Engineer: The target is a DUF59 domain-containing protein from Pseudomonadota: MAVKITIADDDVALDTGGIAVDAPLREKAIHALRNVYDPELPINIYDLGLIYGLEIDEAAAKAHITMTLTAPNCPVAEELPRQAQAAVAAATGFATTLKLTFDPPWNKNDLTLDVKLALGLL

The starting antibody Fv is: VH: QVQLVQSGSELKKPGASVRISCKASGYIFARYFINWVRQAPGQGLEWMGWINTWNGKPTYAQAFTGRFVFSLDTSVNTAYLQINSLEAGDTAVYYCARSPLSKILNFHYWGQGTLVTVSS VL: QSALTQPPSASGSPGQSVTISCTGTSSDVLKSSSVSWYQQHPGSAPKLIIYENSRRPSGVPDRFSGSKSGNTASLTVSGLQAEDEADYYCSSLADNGNIVFGGGTKLTVL

This is the structural model for those sequences.
């Protein structure tokens, strides 16, 4: 059974009131990734720094994600990448591939000040 | 539909305490700070502090580090502001407002405000 | 006193443009922090109209625009309408890690 990943429209509206229909595809993809959450942390995967690369090839109608997890043995190692891939595919309309990597390992010290404050890391 | 609904106005005497509630609905409570903002009559907005809804940790602006207590009841998605030893200068409208844990300056949703009047 | 300074008042006629400034009281406050702007009508809660210096939430007319240069942020309201008469507040993160509001600007539409 395939798990259908749906971006919550109300979560989108809660922060900024949504994304323009004619926004650039890269902005739409980032906006969609900001609605995918790590199940153990209250921060979306984009602001958590889990997305190492996002490439949108409009001519080929393809997208590619390079991402990590907060730890290599994370119990969400299959589901969270699947959710990220589905979010970008839905936002762009493009076939989307994903590479999961732990090189470099995720580093909490690279987080923005806002996220460090929220997670109690200051 | 995101809502922050605050408790009703209060009329108190100096020395009393008051507790204002801010009940959140329509979103995942643990993903947003609850900020408290004071506005005295005819005056501007004053940030009092926030409470981190994920870990329960309050942070107070310097002027509010004594008589003001932020707390949560996560079972009912509610934040509280308690003001102890009320003074006449505490007369104001008190707002709750949420901001994303990742975007702390985005106060997109506000409660309706709670007027606290302190008079003898 | 607030770490952010705004003029106490501003005015314009319908159809004109008005710019409201917000300046950090220390030389570095706004250089490293983004600015939000709020509109407040009498008796109502504030409404976010600009975030991240220049972005508009959904539902805010494009006649509201924001910018930031150095230690000064600006809110411009073009095509003034009677409903724009309100108090306007800037907000940012101060050096001590606290969120601060400017003192507010009362905008009058003549």
């Amino acid at each position: 059974m395939a798990v259908k990943i749906t971006i919550a429209d109300d979560d989108v509206a809660l922060d900024t009131g949504g994304i323009a229909v004619d926004a650039p595809l890269r902005e739409k993809a980032i906006h969609a990734l900001r609605n995918v959450y790590d199940p153990e942390l209250p921060i979306n995967i984009y602001d958590l720094g889990l997305i190492y690369g996002l490439e949108i090839d409009e001519a080929a109608a393809k997208a590619h994600i390079t991402m990590t997890l907060t730890a290599p043995n994370c119990p969400v190692a299959e589901e969270l990448p699947r959710q990220a891939q589905a979010a970008v595919a839905a936002a762009t309309g493009f076939a989307t591939t994903l590479k999961l990597t732990f090189d470099p390992p995720w580093n909490k010290n690279d987080l923005t000040l806002d996220v460090k404050l929220a997670l109690g890391l200051l | 539909q995101v809502q922050l609904v605050q408790s009703g106005s209060e009329l108190k005497k100096p020395g009393a305490s008051v507790r204002i509630s801010c009940k959140a609905s329509g979103y995942i409570f643990a993903r947003y700070f609850i900020n408290w903002v004071r506005q005295a009559p005819g005056q501007g907005l004053e940030w009092m502090g926030w409470i981190n809804t994920w870990n329960g940790k309050p942070t107070y602006a310097q002027a509010f580090t004594g008589r003001f207590v932020f707390s949560l009841d996560t079972s009912v998605n509610t934040a509280y502001l308690q003001i102890n030893s009320l003074e006449a200068g505490d007369t104001a409208v008190y707002y709750c407002a949420r901001s994303p844990l990742s975007k702390i300056l985005n106060f997109h949703y506000w409660g309706q405000g709670t007027l606290v009047t302190v008079s003898s | 006193q607030s770490a952010l300074t705004q003029p106490p008042s501003a005015s314009g006629s319908p159809g004109q443009s008005v710019t409201i400034s917000c300046t950090g009281t220390s030389s570095d406050v706004l250089k490293s922090s983004s600015v939000s702007w709020y509109q407040q009508h009498p008796g109502s809660a504030p409404k976010l109209i600009i975030y991240e210096n220049s972005r508009r939430p959904s539902g805010v007319p494009d006649r509201f625009s924001g910018s930031k240069s150095g230690n000064t942020a600006s809110l411009t309201v073009s095509g003034l309408q009677a409903e724009d008469e309100a108090d306007y507040y800037c907000s940012s993160l101060a050096d001590n890690g606290n969120i601060v509001f400017g003192g507010g600007t009362k905008l009058t539409v003549l």

All structures and binding effects here are computed, not measured.

Numbering each chain sequentially, with H: for heavy, L: for light and no prefix for the target, what does H:P100S+H:K103S+H:I104A do?

Analyst: In CDR-H3, H:P100 rests against D15, H:K103 sits near the like-charged R34, and H:I104 contacts D114, hydrogen-bonding to it through its own backbone. The modelled interface deteriorates sharply, leaving no reliable pose. Losing proline's rigidity and isoleucine's bulk may outweigh any relief from charge repulsion.

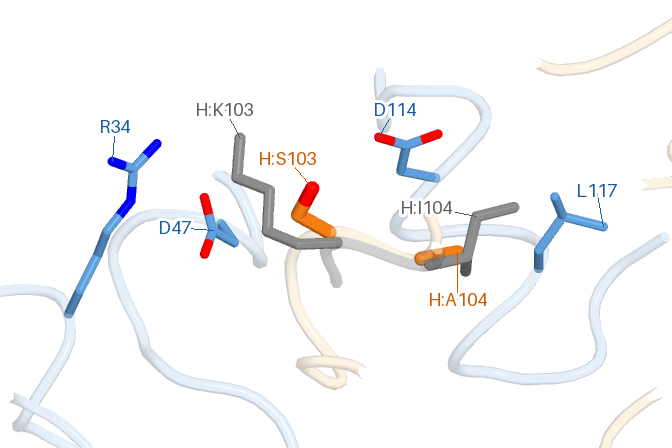
H:K103S+H:I104A near R34 and D114, with old side chains gray, new ones orange and target residues blue. Only one of the repeated predictions is pictured each time, with dashes for its possible hydrogen bonds; the description keeps to bonds found in a majority of the models.

Engineer: What about H:S102F?

Analyst: This CDR-H3 serine lies against I43 and hydrogen-bonds to D47. The design ranks far lower and cannot be placed with confidence. A rigid aromatic ring is probably too bulky here.

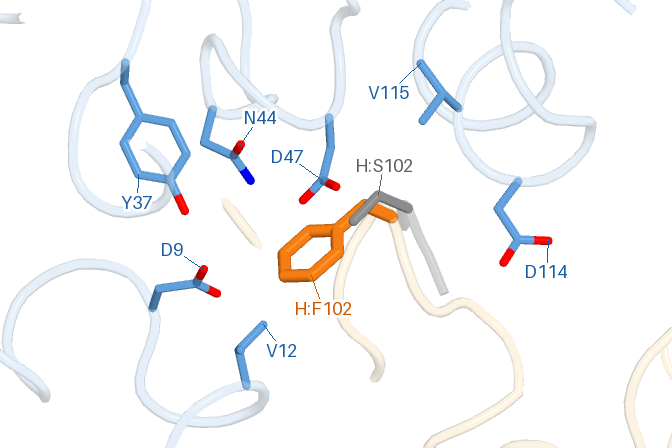
H:S102F near D47, D114 and V115.

Engineer: And H:W54D+H:I104R+L:S58H?

Analyst: H:W54 in CDR-H2 covers L41, P42 and L119, while H:I104 meets D114. L:S58 in CDR-L2 touches G17 and shares a backbone hydrogen bond with T16. This round ranks far lower, with no dependable pose. Aspartate seems ill suited to that hydrophobic patch, though any of the edits could be responsible.

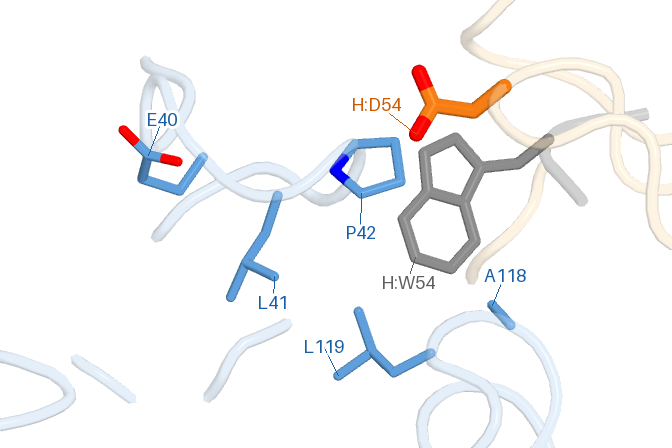
H:W54D beside L41, P42 and L119.

Engineer: How does H:Y32H+H:S99T+H:P100R fare?

Analyst: H:Y32 in CDR-H1 and H:P100 both lean on D15, and H:S99 has no lasting contact. The modelled interface deteriorates severely, and the placement is uncertain. Arginine could in principle pair with D15, but replacing proline may unsettle the loop.

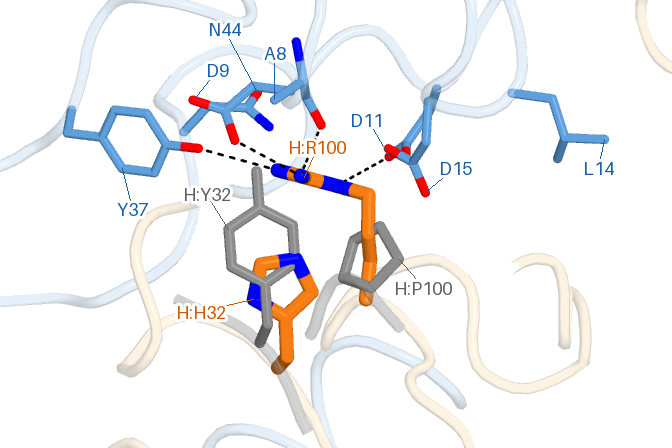
H:Y32H+H:P100R near L14, D15 and Y37.

Engineer: What happens with H:R31Y+H:K103L+L:L93F?

Analyst: H:R31 in CDR-H1 forms a salt bridge with D11 and touches Y37. H:K103 neighbours R34, and L:L93 in CDR-L3 grazes L113. The design ranks lower, without a trustworthy pose, perhaps because tyrosine cannot keep the salt bridge. The starting Fv remains the template.

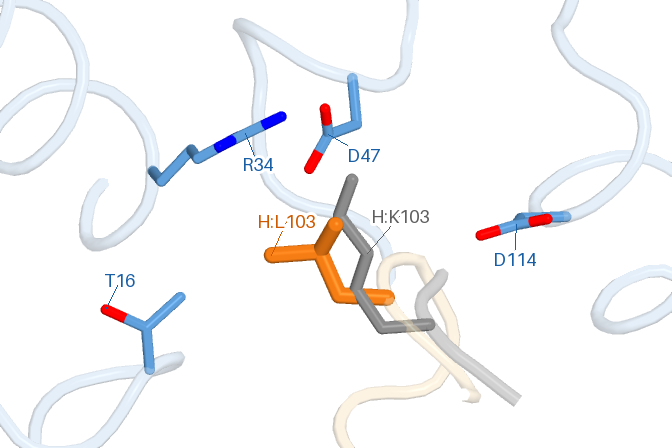
H:K103L near T16, R34 and D47.

Engineer: What does H:S102L do?

Analyst: It replaces the serine that meets I43 and hydrogen-bonds to D47. The modelled interface improves, and this becomes the template. Leucine still touches both residues and also reaches D114 and V115, apparently filling space that serine leaves empty and phenylalanine cannot fit.

The pose shifts too. H:Y32 gains a hydrogen bond to D15, and H:N106 gains one to the L14 backbone. H:K103 moves away from R34, H:F33 leaves A118, and H:I104 loses its bond to D114.

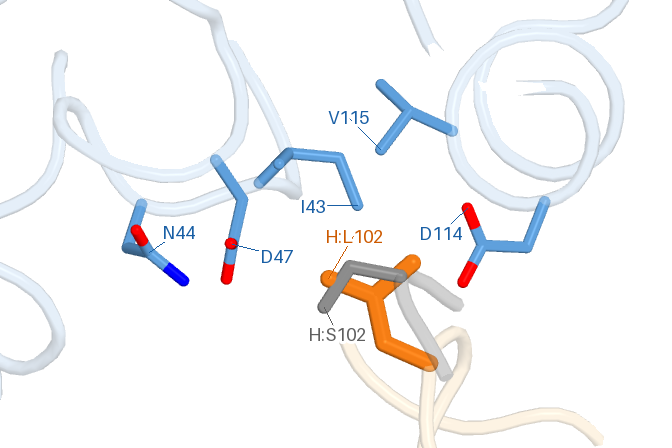
H:S102L among I43, D47, D114 and V115.

Engineer: And H:R31L+H:Y32E+H:R98D?

Analyst: H:R31 now rests on Y37 and P42, H:Y32 bonds to D15, and H:R98 in CDR-H3 brushes that same aspartate. The result ranks far lower and has no convincing pose. Removing two positive charges while adding two negative ones probably repels the acidic stretch around D15.

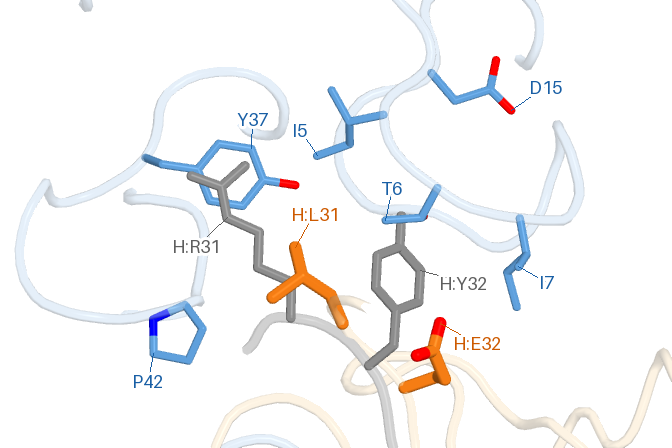
H:R31L+H:Y32E near D15, Y37 and P42.

Engineer: What comes of H:F33Y+H:K103Y+H:N106Q?

Analyst: H:F33 in CDR-H1 has no steady partner, H:K103 lies against D15 and T16, and H:N106 in CDR-H3 bonds to the L14 backbone. This design ranks higher and takes over as the template.

In the shifted pose, H:Y33 just reaches L117 and A118, H:Q106 grazes L14, and H:Y103 holds no stable contact. H:Y32 loses D15, and L:Y51 loses L14. These thinner contacts do not explain the gain.

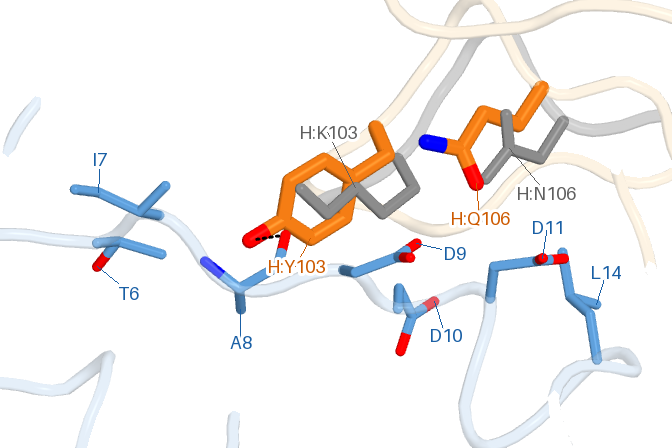
H:K103Y+H:N106Q near D9, D11 and L14.

Engineer: How about H:N52D+H:L102I+L:R55H?

Analyst: H:N52 in CDR-H2 hydrogen-bonds to the A118 backbone, and H:L102 sits among I43, D47, D114 and V115. L:R55 in CDR-L2 has no regular contact. The modelled interface deteriorates greatly, with no clear pose. Aspartate may lack a needed hydrogen-bond donor, or isoleucine's branching may fit poorly; the round cannot separate these.

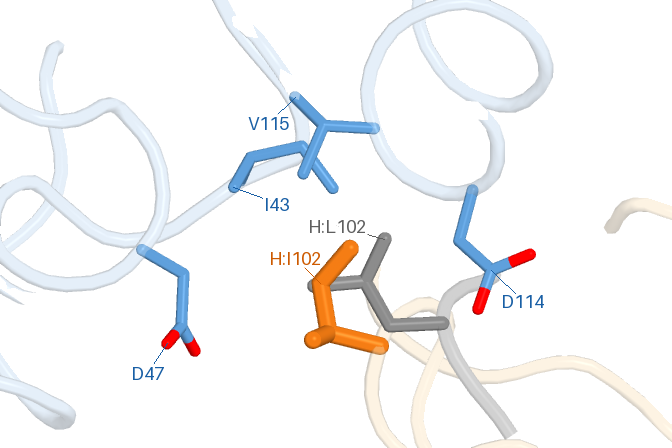
H:L102I among I43, D47, D114 and V115.

Engineer: And H:H108R?

Analyst: This CDR-H3 histidine rests against D15. The design ranks about level, so the template stays. Arginine only skims V12 and forms no salt bridge with D15, which may be why the added charge brings nothing.

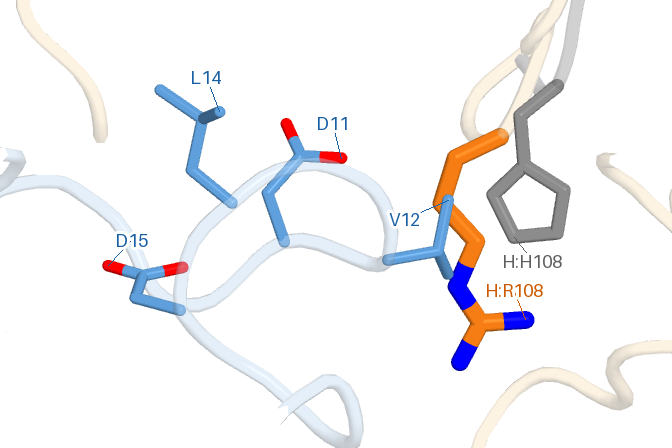
H:H108R near V12, L14 and D15.

Engineer: What about H:A30I+H:R31V+H:H108Y?

Analyst: In CDR-H1, H:A30 brushes P42 and H:R31 meets Y37, while H:H108 touches D15. The variant ranks far lower.

H:I30 still brushes P42, H:V31 contacts Y37 and P42, and H:Y108 contacts D15 and G17. Elsewhere, hydrogen bonds to V12 and R34 appear, but H:W54 loses one to the E40 backbone. That loss or the missing positive charge may matter, though the contacts give no clear explanation.

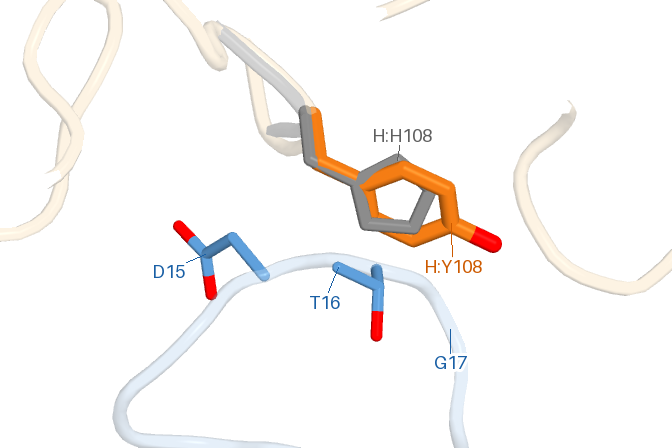
H:H108Y near D15, T16 and G17, with the old binder laid onto the new pose.

Engineer: How does H:W54N+H:Y103F+L:R55N do?

Analyst: Of these, only H:W54 steadily engages the target, bonding to E40 and covering L41, P42 and L119. The modelled interface deteriorates badly, and no reliable placement emerges. Losing the broad indole ring is the likeliest cause.

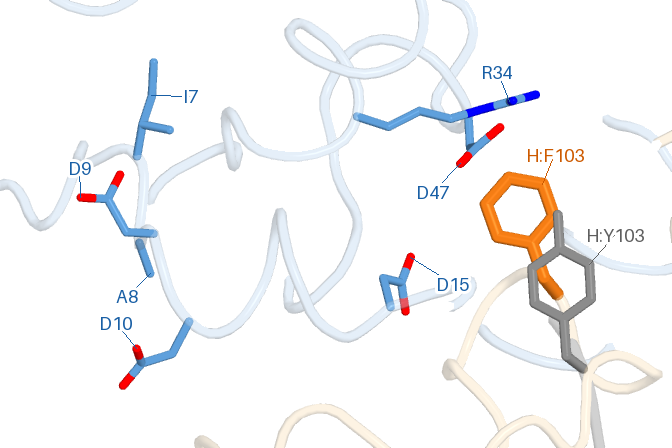
H:Y103F near D15, R34 and D47.

Engineer: And H:W54L+L:R56N+L:P57K?

Analyst: H:W54 covers that same patch, while the two CDR-L2 residues make no consistent contact. This ranks far lower, with its pose in doubt. Hydrophobicity alone may be insufficient, since leucine lacks tryptophan's flat face and hydrogen-bond donor, but the light-chain edits could also contribute.

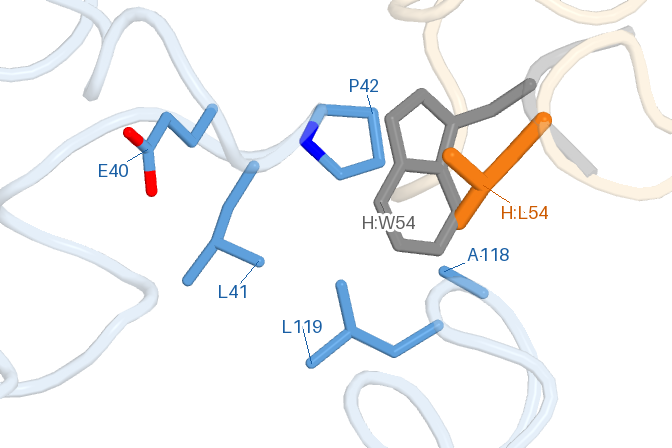
H:W54L beside E40, L41, P42 and L119.

Engineer: What happens with H:L101Q?

Analyst: This CDR-H3 leucine nestles against P42, I43 and A118. The modelled interface deteriorates steeply. The pose moves and glutamine keeps only A118, suggesting that a polar amide cannot bridge these nonpolar surfaces.

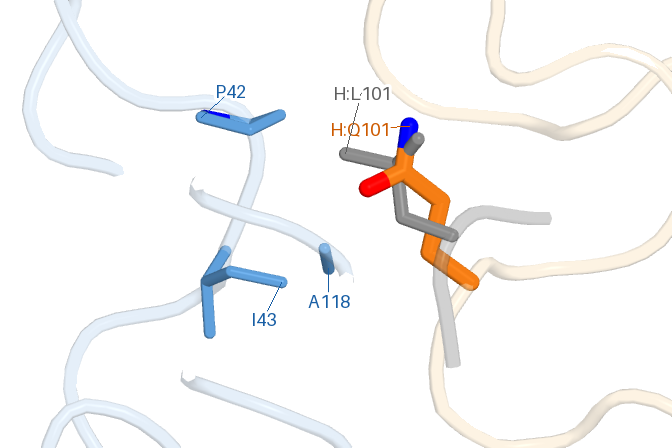
H:L101Q beside P42, I43 and A118.

Engineer: What does H:Y32D+H:Q106N+H:Y109I give?

Analyst: H:Y32 lightly touches A13, H:Q106 grazes L14, and H:Y109 at the end of CDR-H3 has no steady partner. The design ranks higher and becomes the template.

H:D32 makes no lasting contact, the restored H:N106 brushes D15, and H:I109 skims L14. As the pose shifts, H:V2 and H:Y27 settle against L14, and H:Y103 against D15. That packing may explain the gain, though no single edit can be credited.

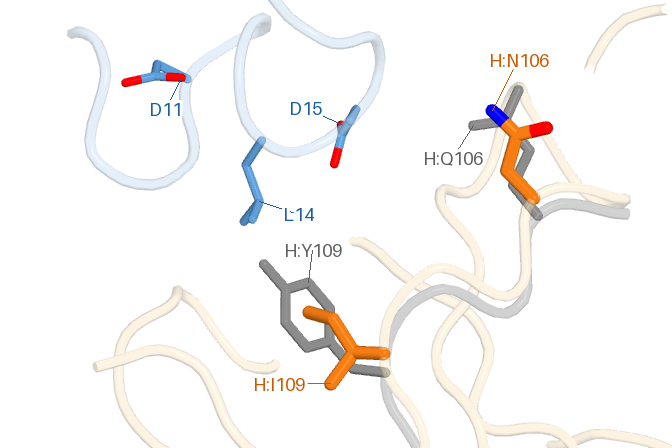
H:Q106N+H:Y109I near D11, L14 and D15.

Engineer: And H:Y27N+H:L101F+H:L102N?

Analyst: H:Y27 in CDR-H1 lies against L14. H:L101 contacts P42, I43 and A118, and H:L102 contacts I43, D47, D114 and V115. This round ranks far lower and yields no credible pose. The asparagines probably give up hydrophobic packing, and phenylalanine may crowd its site.

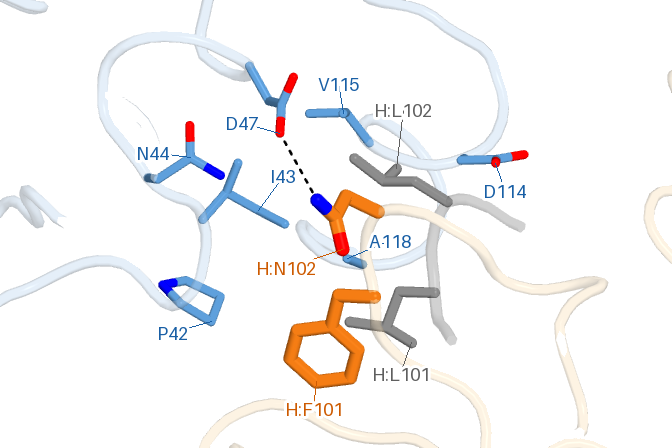
H:L101F+H:L102N near P42, I43, V115 and A118.

Engineer: Which design comes out best overall?

Analyst: The one carrying H:Y32D+H:F33Y+H:S102L+H:K103Y+H:Y109I, which ranks far higher than the start and has a confidently predicted interface: VH: QVQLVQSGSELKKPGASVRISCKASGYIFARDYINWVRQAPGQGLEWMGWINTWNGKPTYAQAFTGRFVFSLDTSVNTAYLQINSLEAGDTAVYYCARSPLLYILNFHIWGQGTLVTVSS VL: QSALTQPPSASGSPGQSVTISCTGTSSDVLKSSSVSWYQQHPGSAPKLIIYENSRRPSGVPDRFSGSKSGNTASLTVSGLQAEDEADYYCSSLADNGNIVFGGGTKLTVL

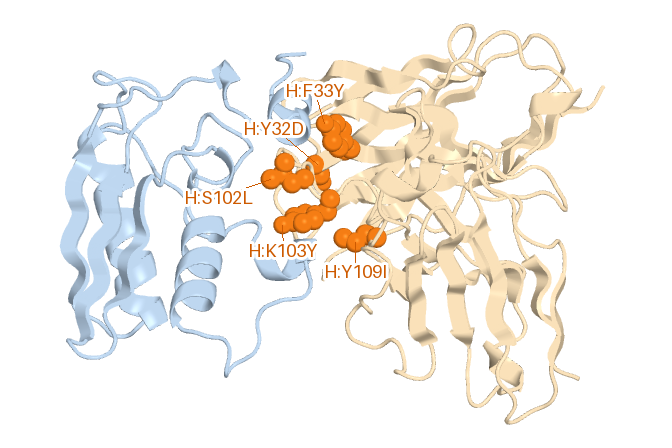
The final complex, with the target pale blue, the binder pale orange and side chains that differ from the start as orange spheres.

Engineer: So what does this target want from a binder?

Analyst: The predictions favor hydrophobic side chains spanning the L41 to I43 loop and the helical residues from D114 to L119. Single edits give the clearest evidence, supporting leucine at both H:101 and H:102. Beside them, the favored design keeps the large aromatic H:W54 and the amide of H:N52, which hydrogen-bond to the E40 and A118 backbones, although these positions are only edited in combinations.

A second patch centres on L14, surrounded by H:V2, H:Y27 and H:H108. Next to it, D15 forms a salt bridge with H:R98 and rests against H:P100 and H:Y103.

The predictions argue against phenylalanine at H:102 and glutamine at H:101. Less directly, they discourage shrinking H:W54, replacing H:P100, or removing the arginines at H:31 and H:98.